# Side-chain requirements of a minibinder against a Methanobacterium HIT domain-containing protein

The target is a HIT domain-containing protein from Methanobacterium, or possibly one domain of it: MDCSYCKKLEKYDFGDFIMETTHWIIFLAPQQSNIGTCVVALNRHESDLSGLTREEWLDFGELVREMEETLKKCFDVTLFNWGSLMNASYLKETPDPHVHWHLIPRYDHAVEFEGLVFEDIYFGTMKPRPFRGLPDDVRREIINFIKANHPR

The starting design is a 65-residue minibinder: MRKYTKKELQEIKLQIKNYLEFDPKGAAIIREKSGLPKGRIILDKYTPEQLVEIAEVIEKEIEKN

Co-folded model of the target and the binder:
Amino acid sequence: MDCSYCKKLEKYDFGDFIMETTHWIIFLAPQQSNIGTCVVALNRHESDLSGLTREEWLDFGELVREMEETLKKCFDVTLFNWGSLMNASYLKETPDPHVHWHLIPRYDHAVEFEGLVFEDIYFGTMKPRPFRGLPDDVRREIINFIKANHPR
Amino acid sequence: MRKYTKKELQEIKLQIKNYLEFDPKGAAIIREKSGLPKGRIILDKYTPEQLVEIAEVIEKEIEKN
Repeated sequence: MDCSYCKKLEKYDFGDFIMETTHWIIFLAPQQSNIGTCVVALNRHESDLSGLTREEWLDFGELVREMEETLKKCFDVTLFNWGSLMNASYLKETPDPHVHWHLIPRYDHAVEFEGLVFEDIYFGTMKPRPFRGLPDDVRREIINFIKANHPR
Repeated sequence: MRKYTKKELQEIKLQIKNYLEFDPKGAAIIREKSGLPKGRIILDKYTPEQLVEIAEVIEKEIEKN
């Protein structure tokens, strides 16, 4: 694993490593009802967004541009929802929240990948969707496709 | 006699985590419709049977929408 901080993040269950920038680590999220859903985690421990440095914010801005371009190229994404949702850390007995962003591609059309069909049945709303875990080999193929289309 | 693998329980926990992250009413629904003790939802304190019950409640709630 080439990830500089991933071992420290294992307890958060962010998913499988895709790549990193200077300040952020990008994971393929466990939930893939919307194909390409990622978690973007800070590569140092910080509990609140207000604790980010200017450099971390600027790096995040470039990350957003690059990832949105990449995911549009890979999956023809219709729009993106971003959220920094920290409360799941409180599902653990000893909460230790760590700054991360959910990157959620949204689709007004069906996407086919590796013989599987992905539909965003609640497009236009924020309704919860059934959990869709994918087999390890499909997850690896998604990661490889993202990396192949990413500018870096 | 019912047994669950570590992988099965981890996937159930991820399912519950995903629901609670994105549904603002999720914790209240779980407390109302399951037999769980009152208080903060702490996934590591539940038996496998309790985790499965929570997941079934979630699945039914998602199907209603």

On one side of the site, target residues Leu85 to Glu93 present hydrophobic side chains, charges and accessible backbone, with His102 and Ile104 nearby. On the other lies a target loop bearing Pro128, Arg129, Pro130 and Phe131. Target Asp13, Pro30 and Gln31 also line the site. The binder meets it with its first helix, a loop around positions 40 to 45, and its third helix.

All structures and outcomes here are computed predictions, untested by experiment. Each candidate carries mutations made in the incumbent, the best binder design so far.

1. Phe22→Ile/Lys45→Tyr replaces a first-helix ring lying against target Leu85, His102 and Ile104, and a loop lysine salt-bridged to target Glu93. The predicted outcome is a greatly destabilized complex. No reliable binding arrangement emerges, so lost aromatic packing and lost charge pairing are both only possible causes.

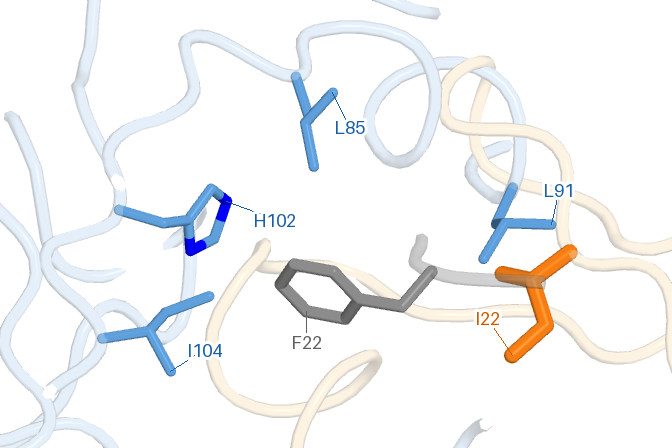
Phe22→Ile is overlaid on the earlier design's pose beside target Leu85, His102 and Ile104, with the old side chain gray, the new one orange and target residues blue. Each close-up shows one of several predicted models, with close polar atoms joined by dashes; some don't hold up in repeat predictions, and the text doesn't count them.

2. Gln10→Arg/Arg40→Asn alters a first-helix glutamine hydrogen-bonded to target Asp13, and a loop arginine bonded to the backbone of target Tyr90, Lys92 and Glu93. The model expects binding to fall sharply. It cannot place the binder with confidence; asparagine may be too short to reproduce the arginine's bonds.

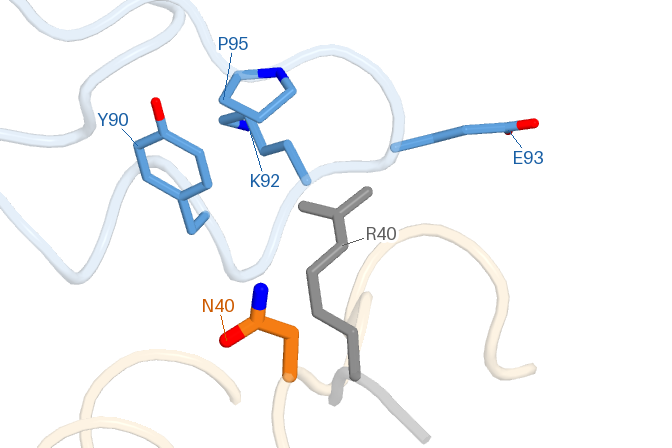
Arg40→Asn is shown with target Tyr90, Lys92, Glu93 and Pro95.

3. Glu21→Lys/Leu43→Lys changes a first-helix glutamate that grazes target Leu85, Asn87, Ala88 and His102, and a loop leucine that meets target Leu91 through packing and a backbone hydrogen bond. According to the structural model, binding decreases greatly. The binder's position becomes uncertain, perhaps because a charge suits the hydrophobic Leu91 poorly.

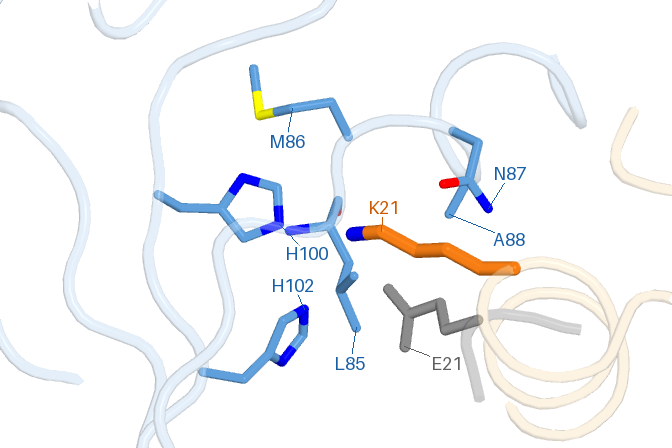
Glu21→Lys is overlaid on the earlier design's pose near target Leu85, Asn87, Ala88 and His102.

4. Leu14→Phe/Arg40→His enlarges a first-helix residue resting on target Asp13, Pro30 and Phe131, and replaces the arginine that bonds to the target backbone. The complex is predicted to be much less stable. Without a dependable structure, crowding by phenylalanine and the shorter reach of histidine remain conjectures.

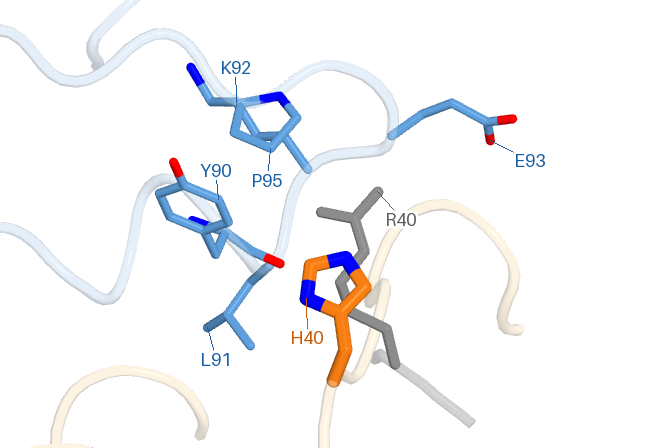
Arg40→His appears beside target Tyr90, Leu91, Lys92 and Glu93.

5. Asn18→Asp/Lys25→Asn changes a first-helix asparagine touching target Gln31 and Phe131, and a loop lysine with no persistent target contact. The model expects binding to rise, and this candidate becomes the incumbent. Asp18 keeps the packing, hydrogen-bonds to Gln31 and forms a salt bridge with target Arg129. Binder Lys17 also pairs with target Asp13, and binder Asn65 meets target Tyr122. Adding a complementary charge without adding bulk probably explains the gain, although neither mutation is tested alone.

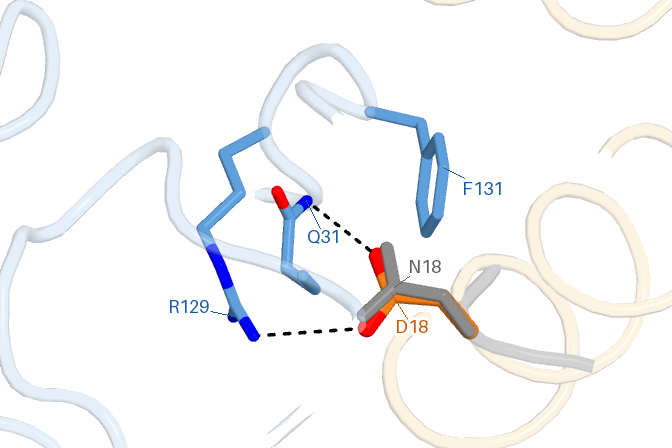
Asn18→Asp is shown among target Gln31, Arg129 and Phe131.

6. Asp18→His/Glu21→Lys replaces the partner of target Arg129 and Gln31, and a glutamate that now touches target Leu85 and bonds to the backbone of target Met86 and Ala88. In the structural model, binding decreases. His18 retains only packing against Gln31, while Lys21 hydrogen-bonds to target His100, His102 and the Leu85 backbone. These new bonds apparently fail to repay what the two acids provided.

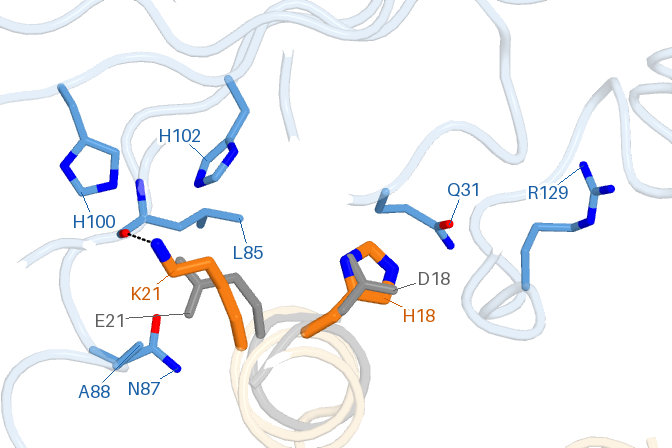
Asp18→His/Glu21→Lys is drawn with target Gln31, Leu85, His100, His102 and Arg129.

7. Gln15→Phe/Ile41→Thr alters a first-helix contact with target Phe131 and a loop contact with target Leu91. The computed outcome is a strong destabilization. Both new residues keep those partners, although binder Lys17 loses its salt bridge to target Asp13. Threonine may cover Leu91 less well, but the contacts do not explain so large an effect.

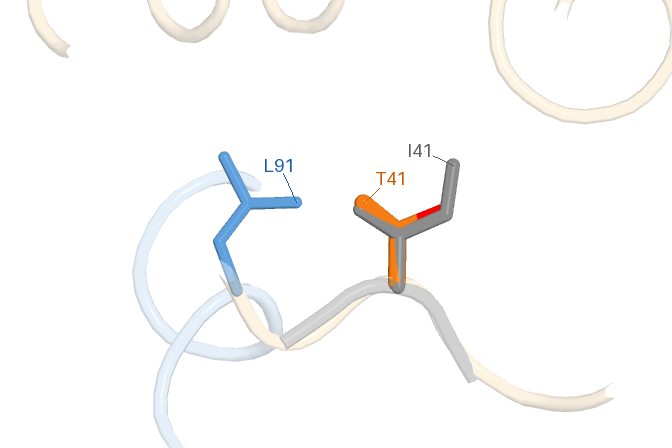
Ile41→Thr is shown next to target Leu91.

8. Leu20→Asn/Leu43→Ala replaces two leucines that rest on target Leu91, one from the first helix and one from the loop. Binding is expected to fall steeply. Asn20 still touches Leu91, whereas Ala43 keeps only the backbone hydrogen bond, and several surrounding contacts shift. Thinner hydrophobic cover around Leu91 is the likely cost.

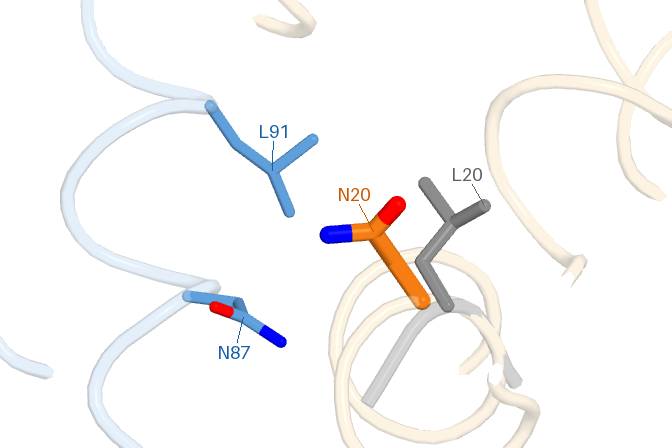
Leu20→Asn appears with target Asn87 and Leu91.

9. Asp18→Ser/Ile41→Arg changes the aspartate engaging target Gln31, Arg129 and Phe131, and the isoleucine on target Leu91. According to the model, binding decreases. Both new side chains merely brush the target, and the salt bridges to target Arg129 and Asp13 disappear. The result fits a preference for an acid at binder position 18, a hydrophobic residue at 41, or both.

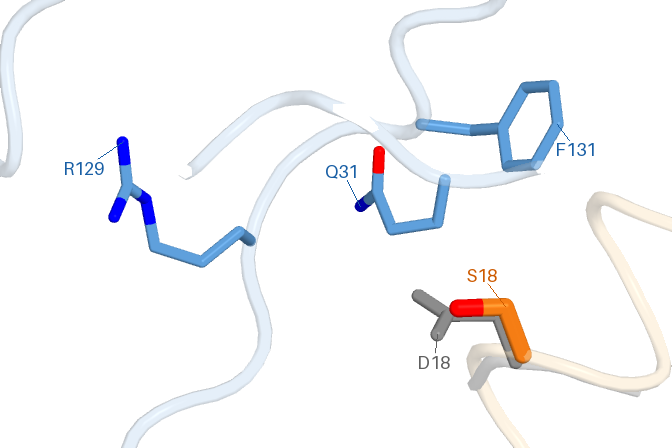
Asp18→Ser is drawn with target Gln31, Arg129 and Phe131.

10. Asp23→Ser/Arg31→Lys alters a loop aspartate lying against target Pro128 and a second-helix arginine without lasting target contact. The pair is predicted to stabilize the complex and is carried into the new incumbent. Ser23 only grazes Pro128, and binder Asn65 leaves target Tyr122. Removing a charge beside the nonpolar proline might help, but no new contact accounts for the gain.

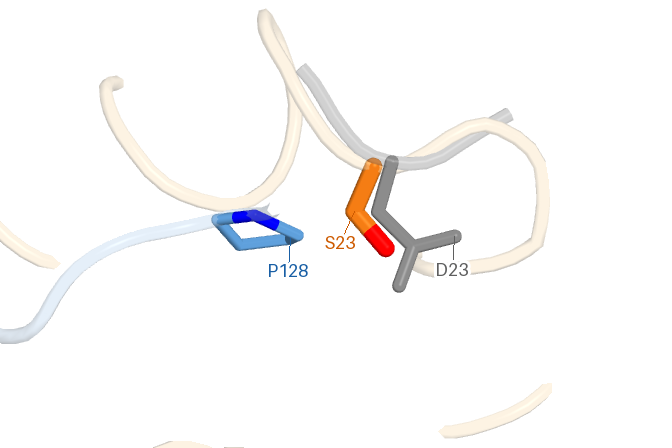
Asp23→Ser is shown beside target Pro128.

11. Tyr19→Lys/Ser23→Lys replaces a first-helix tyrosine packed against target Pro128 and the serine that skims the same proline. The model expects a large fall in binding. Lys19 bonds to the backbone of target Arg129 and Lys23 lies on Pro128, while salt bridges to target Asp13 and Asp136 and packing on target Pro130 are lost. The missing ring, or added positive charge near Arg129, may be responsible.

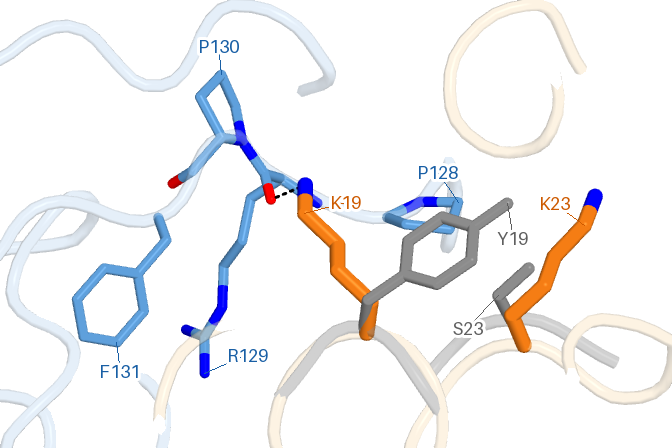
Tyr19→Lys/Ser23→Lys appears along target Pro128, Arg129, Pro130 and Phe131.

12. Gln10→Glu/Leu20→Tyr changes the glutamine bonded to target Asp13 and the first-helix leucine on target Leu91. Modelled binding increases, making this candidate the incumbent. Glu10 has no steady partner, but Tyr20 spreads across target Asn87, Ala88 and Leu91. Elsewhere, binder Asn65 reaches target Lys127, and binder Lys7 loses its salt bridge to target Asp136. The ring's broader packing is a plausible benefit, though its share cannot be separated from that of Glu10.

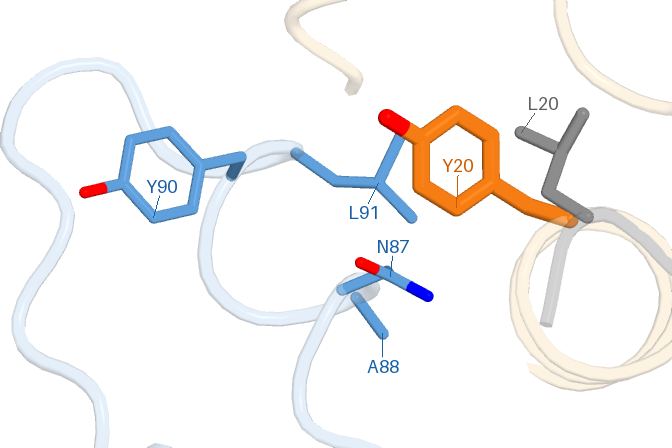
Leu20→Tyr is shown with target Asn87, Ala88, Tyr90 and Leu91.

13. Ile42→Phe/Leu43→Tyr puts rings at loop positions touching target Glu93 and Leu91, respectively. The predicted result is a far less stable complex. Phe42 contacts target Lys92 as well as Glu93, and Tyr43 preserves both the packing and the backbone bond, while binder Asn65 leaves target Lys127. The loop may accommodate bulky rings poorly, but the contacts offer no clear explanation.

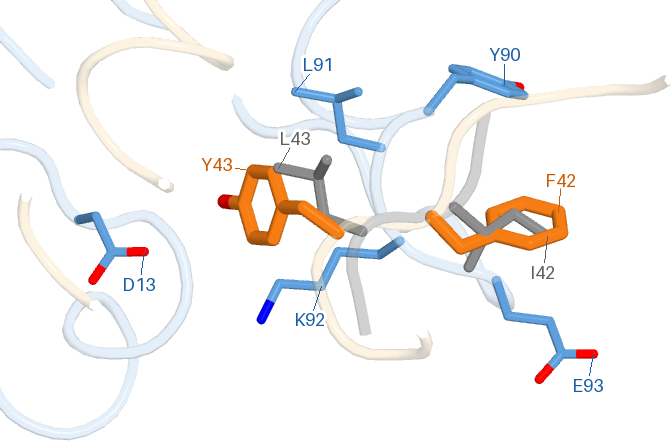
Ile42→Phe/Leu43→Tyr is drawn with target Asp13, Leu91, Lys92 and Glu93.

14. Phe22→Gln/Lys45→Val replaces the ring on target Leu85, His102 and Ile104, and the lysine paired with target Glu93. The model expects binding to drop substantially. Gln22 turns to target Pro128 and Arg129, Val45 makes no lasting contact, and binder Glu10 sits near the like charge of target Asp13. As in the first candidate, losing the aromatic packing, the salt bridge or both probably matters.

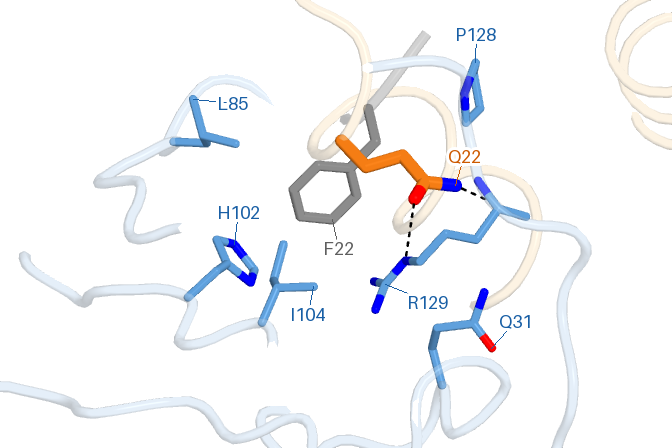
Phe22→Gln appears among target Leu85, His102, Ile104, Pro128 and Arg129.

15. Gln15→Arg/Glu21→Gln alters the glutamine on target Phe131 and a glutamate now packed against target Leu85 and Asn87 and bonded to the backbone of target Asn87 and Ala88. The structural model indicates decreased binding. Arg15 stays on Phe131, while Gln21 touches Ala88 and trades the backbone bonds for one to target His102. A carboxylate may be the better acceptor for those backbone amides.

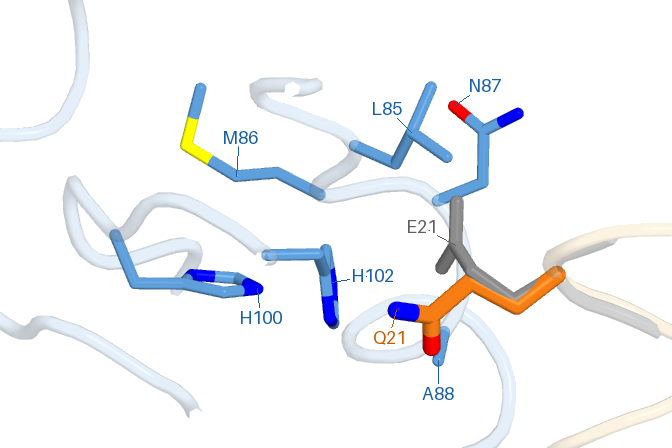
Glu21→Gln is shown near target Leu85, Asn87, Ala88 and His102.

16. Gln15→Tyr/Ile62→Lys changes the same neighbor of target Phe131 and a third-helix isoleucine resting on target Pro130. The pair is computed to destabilize the complex. Tyr15 keeps its partner, whereas Lys62 shifts to target Pro128 and the Arg129 backbone, and binder Asn65 leaves target Lys127. Lost nonpolar contact with Pro130 may contribute, as may the larger residue at position 15.

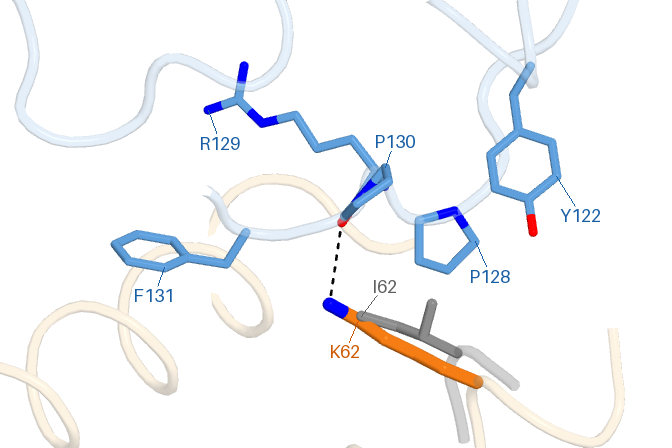
Ile62→Lys is drawn with target Tyr122, Pro128, Arg129 and Pro130.

The best design overall is candidate 12, which is predicted to bind far better than the start. It carries Gln10→Glu/Asn18→Asp/Leu20→Tyr/Asp23→Ser/Lys25→Asn/Arg31→Lys, and its interface is modelled with confidence.

Its sequence is: MRKYTKKELEEIKLQIKDYYEFSPNGAAIIKEKSGLPKGRIILDKYTPEQLVEIAEVIEKEIEKN

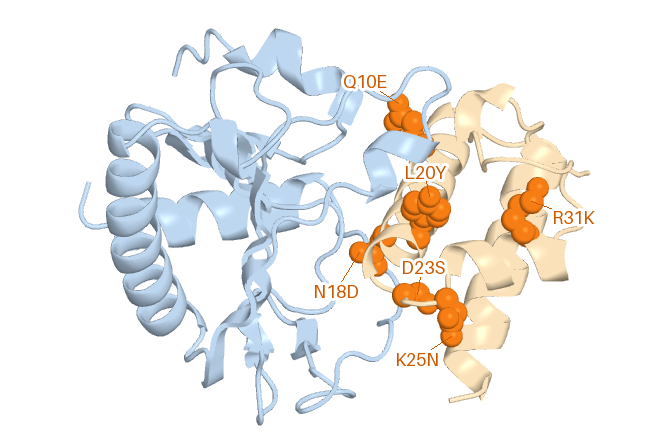
The whole final complex shows the target in pale blue and the binder in pale orange, with side chains that differ from the start as orange spheres.

Because all mutations come in pairs, preferences at single positions are inferences. On the binder's first helix, the predictions favor aspartate at 18 for target Gln31 and Arg129, tyrosine at 20 over target Asn87, Ala88 and Leu91, glutamate at 21 for the target backbone, and phenylalanine at 22 against target Leu85, His102 and Ile104. They also favor retaining binder Leu14, Gln15, Tyr19 and Ile62 along the target loop from Pro128 to Phe131, with a small neutral residue at 23.

In the binder's loop, the predictions favor Arg40 for its reach to the target backbone, aliphatic residues at 41 to 43 around target Leu91 and Glu93, and Lys45 for its salt bridge. They disfavor lysines facing the target's Pro128 to Pro130 stretch, loss of the acids at 18 and 21, polar or truncated side chains around target Leu91, and aromatic rings at binder positions 15, 42 and 43.